Reading the interface between a minibinder and a thioesterase domain

The target is a thioesterase domain-containing protein from Pseudomonadaceae: MTDLTASPAAAPAESGLETFPSGRFTFQEFLGLERWIDGDVVRARLRHRPELMNYIGSFHGGVLMSVLDAAMAGAIRAQMPGCSMVTIDMATHFMGSTSGEINAVGRVLRRTRTLCFCVAEIFDEAGELVASATGSFKYRPAAAGTVQPTRE

The starting design is a minibinder of 93 residues: METIYRLEVEDDPKIGRAMIEVTHRANKAGANLRLYQLEKGGILSRAVDFDTKAELEAFRKALGEVGLTEEDLAKFTVKELPEEKRLDNPRRR

Here is the predicted structure of the unmutated complex.
């Protein structure tokens, strides 16, 4: 496996990323997305930053899709800590716009042996629905040094 | 409160489940803990912030009670940080 180093001279990160200058950084770190577990769902929060807005001044649709994807992925990891996954597909509805803080929720609808089906929603500060998505993910439980199904 | 205490660990199935369980129990007992999912340098980790070191140590003890060994507990880091570095700090700009 090739060692993939994104940038050798990454700038010091914002709060929570202060020790990341020597290796690669990730898209989630670029977004500044906060995620936490709340019971059976994962919640996420993304604050306003000018570089995340489209030229009209609302969150870029690609940013909203990224938040939805991350909320669903987080929900999978909340059920299966340490798993790896890739997004297979995502269907998104954009129902509103905002430049203020957004809050998302993600949850797993159903899990099969190799697939997870998830949903996520984004709300504005007034609690109005801004966007939603469904998605499917291929996942692998953590490696054999941890609990992992061996019946394939 | 000028100082907070952060308990952080790289995610894995055993440790992740223990962190989730202990956080849930603490919150049912009236705590307001958030179990964060962080990503730094492509490494996924979990973190909880506490107001006092005593609260952190109680959480760490509870991790042992739900099955984490001393080897597991040795993987955690404890950071003493100023209040403005709190993960859920509304004053952060």
């Amino acid at each position: 496996m090739t060692d993939l180093t994104a940038s050798p001279a990454a700038a010091p990160a914002e709060s929570g990323l202060e020790t990341f200058p020597s290796g690669r950084f990730t898209f989630q770190e670029f977004l500044g997305l906060e995620r936490w577990i709340d019971g059976d769902v994962v919640r996420a929060r993304l604050r306003h930053r000018p570089e995340l807005m489209n030229y009209i001044g609302s969150f870029h649709g690609g940013v909203l899709m990224s938040v939805l994807d991350a909320a669903m992925a987080g929900a999978i990891r909340a059920q299966m800590p340490g798993c790896s996954m890739v997004t297979i597909d995502m269907a998104t509805h954009f129902m509103g716009s905002t430049s203020g803080e957004i809050n998302a929720v993600g949850r797993v609808l159903r899990r099969t042996r190799t697939l997870c089906f998830c949903v996520a929603e984004i709300f504005d500060e007034a609690g109005e629905l801004v966007a939603s998505a469904t998605g499917s993910f291929k996942y692998r439980p953590a490696a054999a040094g941890t609990v992992q199904p061996t019946r394939e | 409160m000028e100082t907070i205490y952060r308990l952080e660990v790289e995610d894995d199935p055993k440790i992740g489940r223990a962190m989730i369980e202990v956080t849930h129990r603490a919150n049912k007992a009236g705590a307001n803990l958030r179990l964060y999912q962080l990503e730094k340098g492509g490494i996924l980790s979990r973190a909880v912030d506490f107001d006092t070191k005593a609260e952190l140590e109680a959480f760490r003890k509870a991790l042992g009670e739900v099955g984490l060994t001393e080897e597991d507990l040795a993987k955690f880091t404890v950071k003493e940080l100023p209040e403005e570095k709190r993960l859920d700090n509304p004053r952060r700009r």

The site centres on a target strand bearing Arg35, Trp36 and Ile37, which pairs backbone to backbone with the binder. Around it the target presents Thr26, Gln28 and Glu29, the positively charged Arg45, and a helix carrying Arg77 that runs into a loop at Pro81 and Gly82. All structures and outcomes here are computed, not measured, and real binding may differ. Each step mutates the best design so far, the incumbent, and is judged against it.

Step 1. Does p.Asp11Trp + p.Gly41Tyr leave binding intact?

Prediction: No, it impairs binding severely. In the incumbent's loops, Asp11 hydrogen-bonds to the backbone of target Gly82, and the Gly41 backbone bonds to target Glu29. With both made aromatic, the binder cannot be placed reliably. Crowding is plausible at either position.

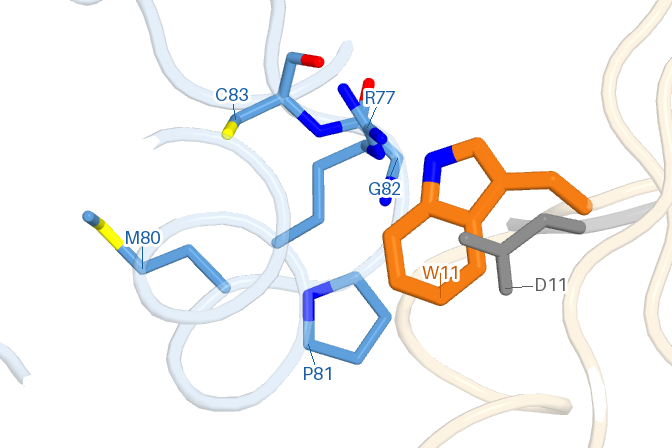
Binder p.Asp11Trp, with the old side chain gray and the new one orange, beside target Arg77, Pro81 and Gly82 in blue. In every panel, a dashed line is a polar contact in that particular model; the discussion ignores those that don't recur across predictions.

Step 2. With p.Arg34Glu + p.Lys85Tyr, does the binder become less sticky toward the target?

Prediction: Yes, far less sticky. The binder's loop residue Arg34 rests against target Trp36, while its Lys85 has no lasting contact. Reversing the charge near target Arg45 might look attractive, yet no dependable complex emerges, and we cannot separate the two mutations.

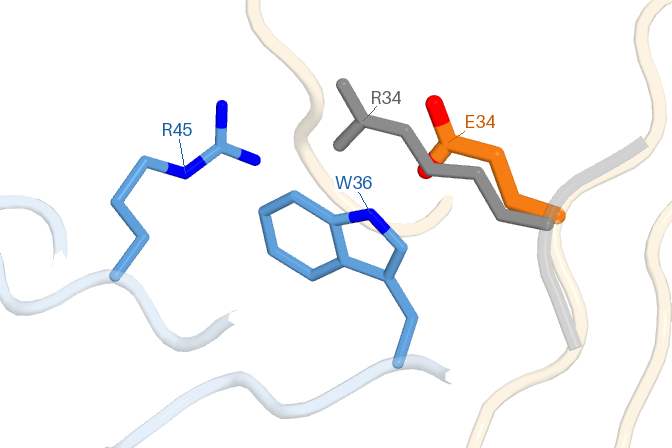
Binder p.Arg34Glu with target Trp36 and Arg45.

Step 3. Is p.Asp11Tyr + p.Asp88Glu worse at binding than the incumbent?

Prediction: Yes, much worse. Two binder loop contacts are at stake: Asp11 with target Gly82, and the salt bridge from Asp88 to target Arg45. The variant's placement is uncertain. Glutamate preserves the charge, so tyrosine is the likelier culprit, though this pair cannot establish that.

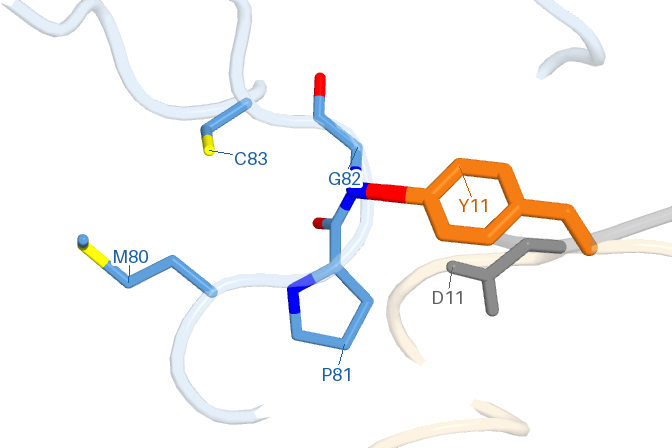
Binder p.Asp11Tyr beside target Met80, Pro81, Gly82 and Cys83.

Step 4. If the binder carried p.Ile20Val, would it hold the target more firmly?

Prediction: No, about as firmly as before. Ile20, in the binder's first helix, lies against target Ile37; the shorter valine only grazes target Ile37 and Ala78. The binder shifts and its Arg46 meets target Pro81, perhaps compensating. Isoleucine stays.

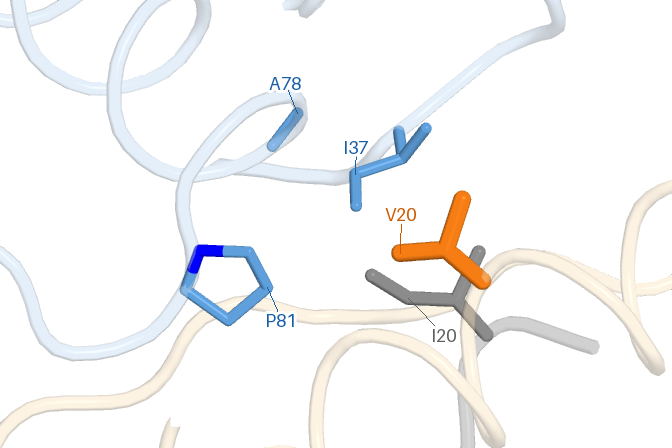
Binder p.Ile20Val among target Ile37, Ala78 and Pro81.

Step 5. Compare p.Arg34Gln + p.Gln37Tyr with the incumbent: which binds more tightly?

Prediction: The incumbent, by a wide margin. Gln37, in the binder's second strand, pairs with the backbone of target Arg35 and touches target Ile37. The variant finds no convincing fit. Tyrosine may be too bulky, or binder Arg34 may be missed at target Trp36.

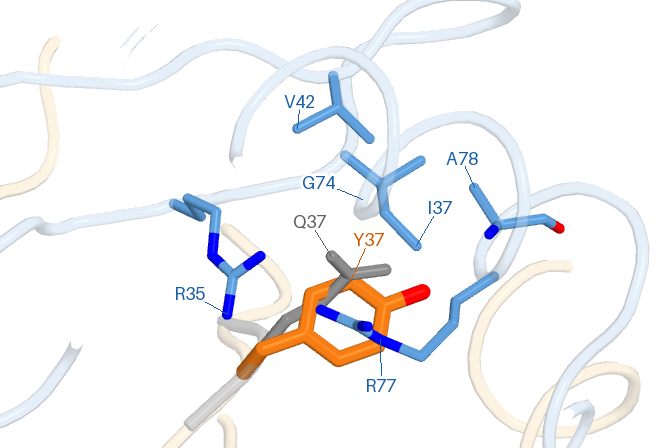
Binder p.Gln37Tyr among target Arg35, Ile37, Val42 and Arg77.

Step 6. What does p.Gly16Ala + p.Lys40Glu do to binding?

Prediction: It impairs binding. In the binder's first helix, alanine settles against target Pro81, which glycine only brushed. In its second strand, position 40 loses a faint contact with target Glu29, and the binder shifts. These contacts do not clearly explain the decline.

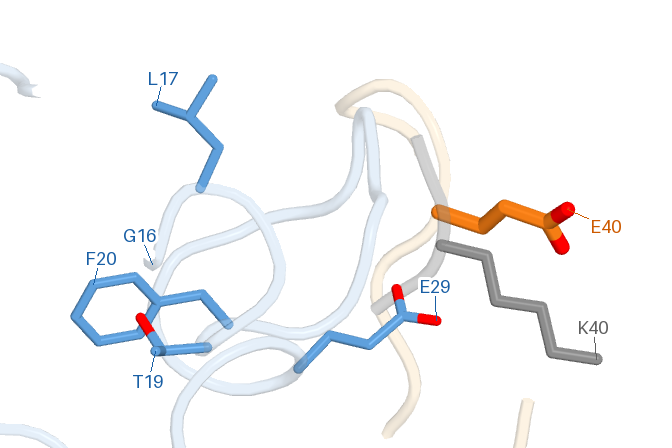
Binder p.Lys40Glu with target Thr19, Phe20 and Glu29.

Step 7. Does p.Gln37Leu leave binding intact?

Prediction: Yes, and it improves it. Leucine keeps the backbone bond to target Arg35 and the contact with target Ile37, while a shift brings binder Arg46 against target Pro81. A nonpolar side chain probably suits the greasy surface of target Ile37 better than an amide, which needs hydrogen-bond partners when buried. This variant becomes the incumbent.

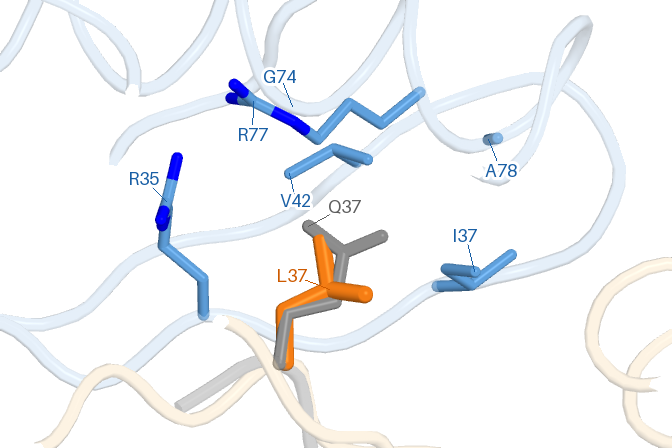
Binder p.Gln37Leu among target Arg35, Ile37, Val42, Gly74 and Arg77.

Step 8. With p.Glu39His, does the binder become less sticky?

Prediction: Yes, less sticky. Glu39, in the binder's second strand, hydrogen-bonds to target Thr26 and lies against both it and Gln28. Histidine keeps target Gln28 but trades Thr26 for a bond to target Arg35, apparently a poor exchange.

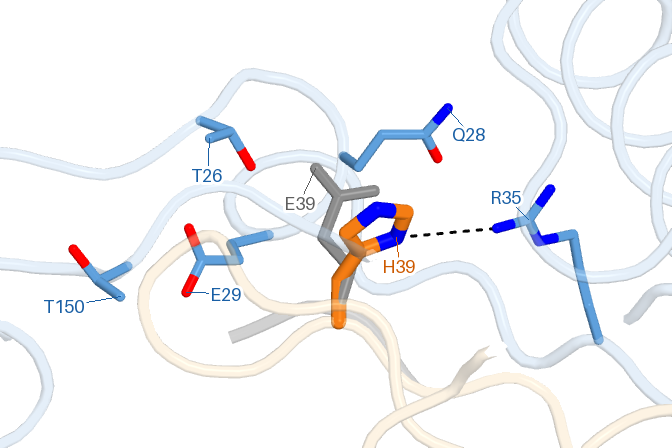
Binder p.Glu39His with target Thr26, Gln28 and Arg35.

Step 9. Is p.Asp11Tyr alone worse at binding than the incumbent?

Prediction: Yes, far worse. Aspartate sits against target Pro81 and bonds to the backbone of target Gly82; tyrosine leaves no trustworthy complex. Here a single mutation suffices, suggesting that this spot needs a small side chain, an acidic one, or both.

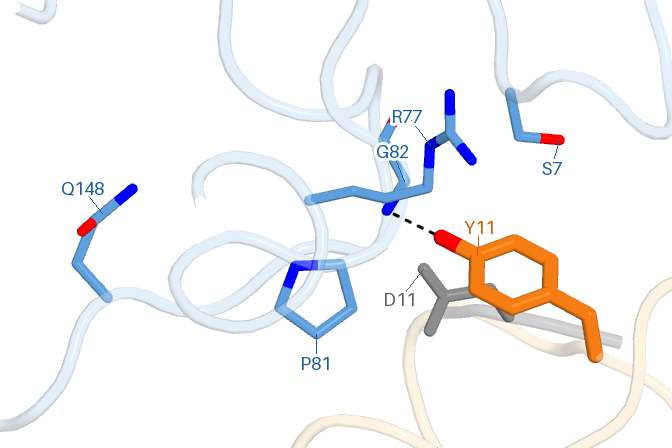
Binder p.Asp11Tyr with target Arg77, Pro81 and Gly82.

Step 10. Would a binder carrying p.Asp11Phe + p.Arg92Gln hold on more firmly?

Prediction: No, much less firmly. Binder Arg92, in the tail, has no steady partner, whereas binder Asp11 engages target Pro81 and Gly82. The variant cannot be positioned reliably, and step 9 makes the aromatic ring our main suspect.

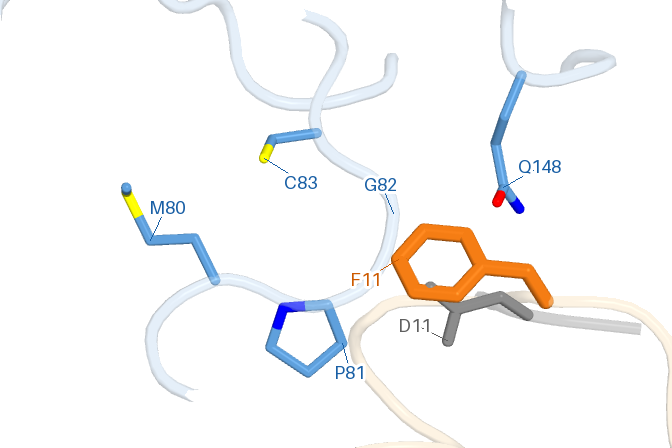
Binder p.Asp11Phe beside target Met80, Pro81, Gly82 and Cys83.

Step 11. Which binds more tightly, p.Asp12Gly or the incumbent?

Prediction: Neither; they look equivalent. This binder loop aspartate merely skims target Pro81, and glycine skims target Pro81 and Gly82. Unlike its neighbour, the side chain seems to contribute little. The mutation is not kept.

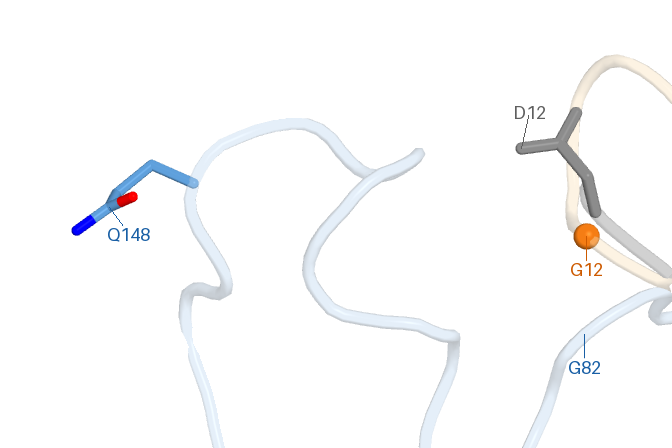
Binder p.Asp12Gly with target Gly82 and Gln148.

Step 12. What does p.Glu39Lys + p.Gly42Gln do to binding?

Prediction: It impairs binding greatly. Binder Glu39 bonds to target Thr26, and the binder's loop residue Gly42 lightly touches target Arg24, Thr26 and Glu29. No credible arrangement survives. A positive charge near target arginines could be responsible, as could added bulk in the loop.

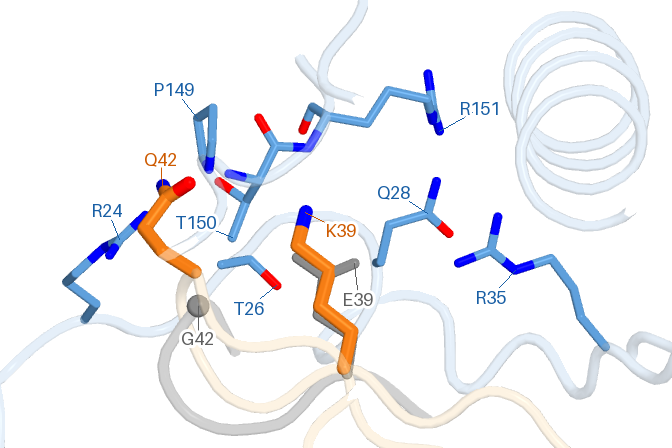
Binder p.Glu39Lys + p.Gly42Gln with target Arg24, Thr26, Gln28 and Arg35.

Step 13. Does p.Leu35Val + p.Leu44Gln leave binding intact?

Prediction: Yes, and it strengthens it. Valine, just before the binder's second strand, retains the backbone bond and packing with target Ile37; glutamine, in the third strand, still meets target Arg77. Elsewhere that arginine gains a salt bridge with binder Asp11, packing with binder Leu37 and a bond to the backbone of binder Leu38. This may outweigh losing the bond from binder Asp11 to target Gly82 and the contact of binder Ile20 with target Ala78. Both mutations carry forward, and neither can claim sole credit.

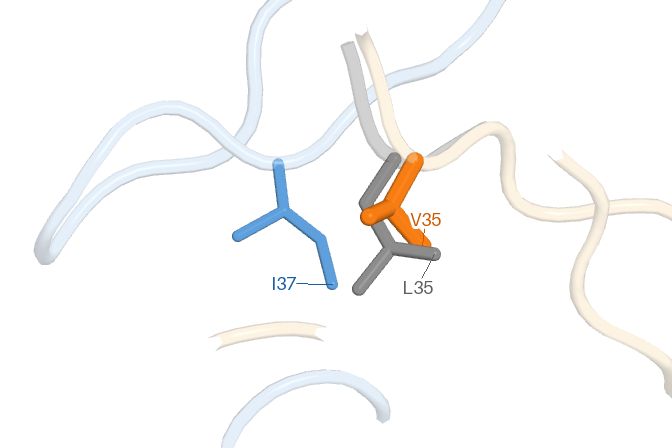
Binder p.Leu35Val beside target Ile37.

Step 14. With p.Arg93Trp, does the binder become less sticky?

Prediction: No, about equally sticky. This is the binder's terminal residue, and neither side chain stays in contact with the target, so the large ring presumably has nothing to grip. The incumbent stands.

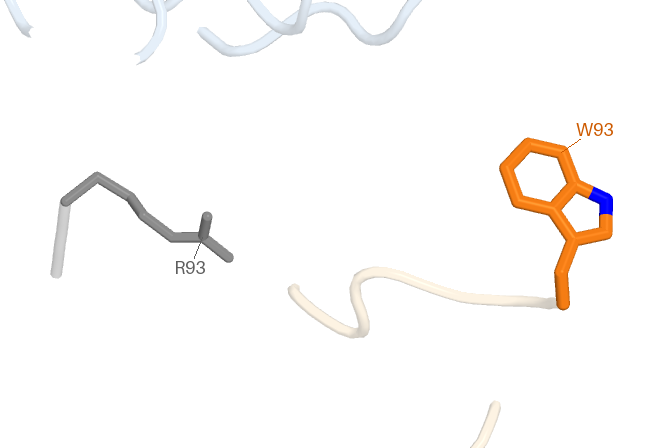
Binder p.Arg93Trp, with no target residue near enough to draw.

Step 15. Is p.Lys40Glu + p.Arg46Phe worse at binding than the incumbent?

Prediction: No, it is better. Binder position 40 only grazes target Glu29 either way. In the binder's third strand, phenylalanine gives up arginine's bond to the backbone of target Arg77 but stays against target Pro81. Binder Asp11 now leans on target Arg77 and regains its bond to target Gly82, which binder Pro13 also meets, while binder Leu38 loses its bond to that arginine. Aromatic rings often sit well on proline, and less positive charge may suit this arginine-rich site, but neither mutation is tested alone. Both join the incumbent.

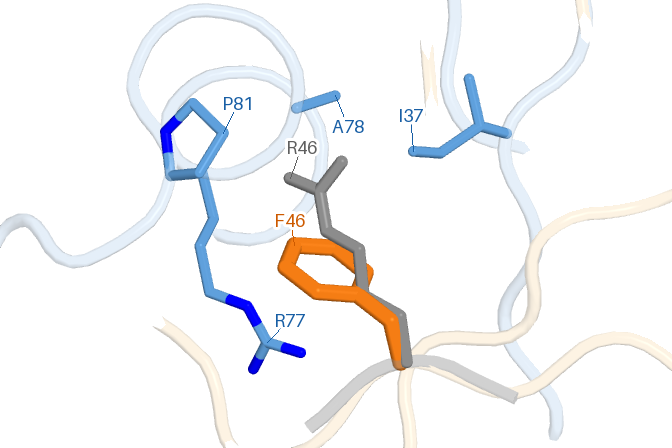
Binder p.Arg46Phe among target Ile37, Arg77, Ala78 and Pro81.

Step 16. If the binder carried p.Arg34Lys, would it hold on more firmly?

Prediction: No, about as firmly as before. Lysine lies against target Trp36 as arginine does, and the backbone of binder Asn89 gains a bond to target Arg47. Either long, positive side chain seems to serve. Arginine stays.

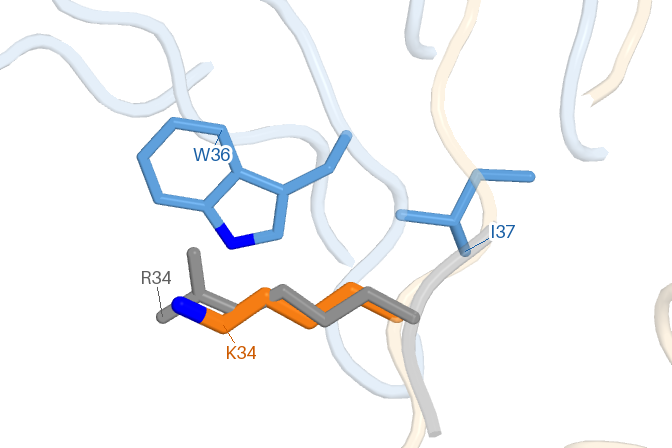
Binder p.Arg34Lys with target Trp36 and Ile37.

The best design overall comes from step 15, carries p.Leu35Val + p.Gln37Leu + p.Lys40Glu + p.Leu44Gln + p.Arg46Phe, and is predicted to bind far better than the start, through a confidently modelled interface.

Its sequence is: METIYRLEVEDDPKIGRAMIEVTHRANKAGANLRVYLLEEGGIQSFAVDFDTKAELEAFRKALGEVGLTEEDLAKFTVKELPEEKRLDNPRRR

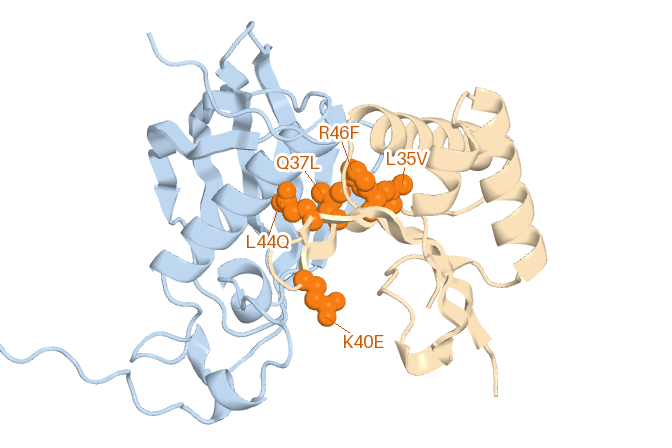
The whole final complex, with the target pale blue, the binder pale orange and side chains that differ from the start as orange spheres.

So what does this target want? The predictions favor backbone pairing of binder positions 35 and 37 with target Ile37 and Arg35. Position 37 does best, among the residues tried, with the nonpolar leucine, which in the final model nestles among target Arg35, Ile37, Val42, Gly74 and Arg77. They also favor two binder acids: Asp11, facing target Arg77 and Gly82, and Glu39, bonding to target Thr26.

Binder Val35 with Gln44, and Glu40 with Phe46, are favored as pairs, the aromatic ring resting on target Pro81. Arginine or lysine serves at binder position 34 against target Trp36, and binder Asp88 forms salt bridges with target Arg45 and Arg47, though its contribution is never isolated.

The predictions argue against aromatic residues at binder position 11 and histidine at 39. With less certainty, since these mutations come paired with others, they discourage lysine at 39, tyrosine at 37, loss of the positive charge at 34, and bulk in place of the glycines at 41 and 42.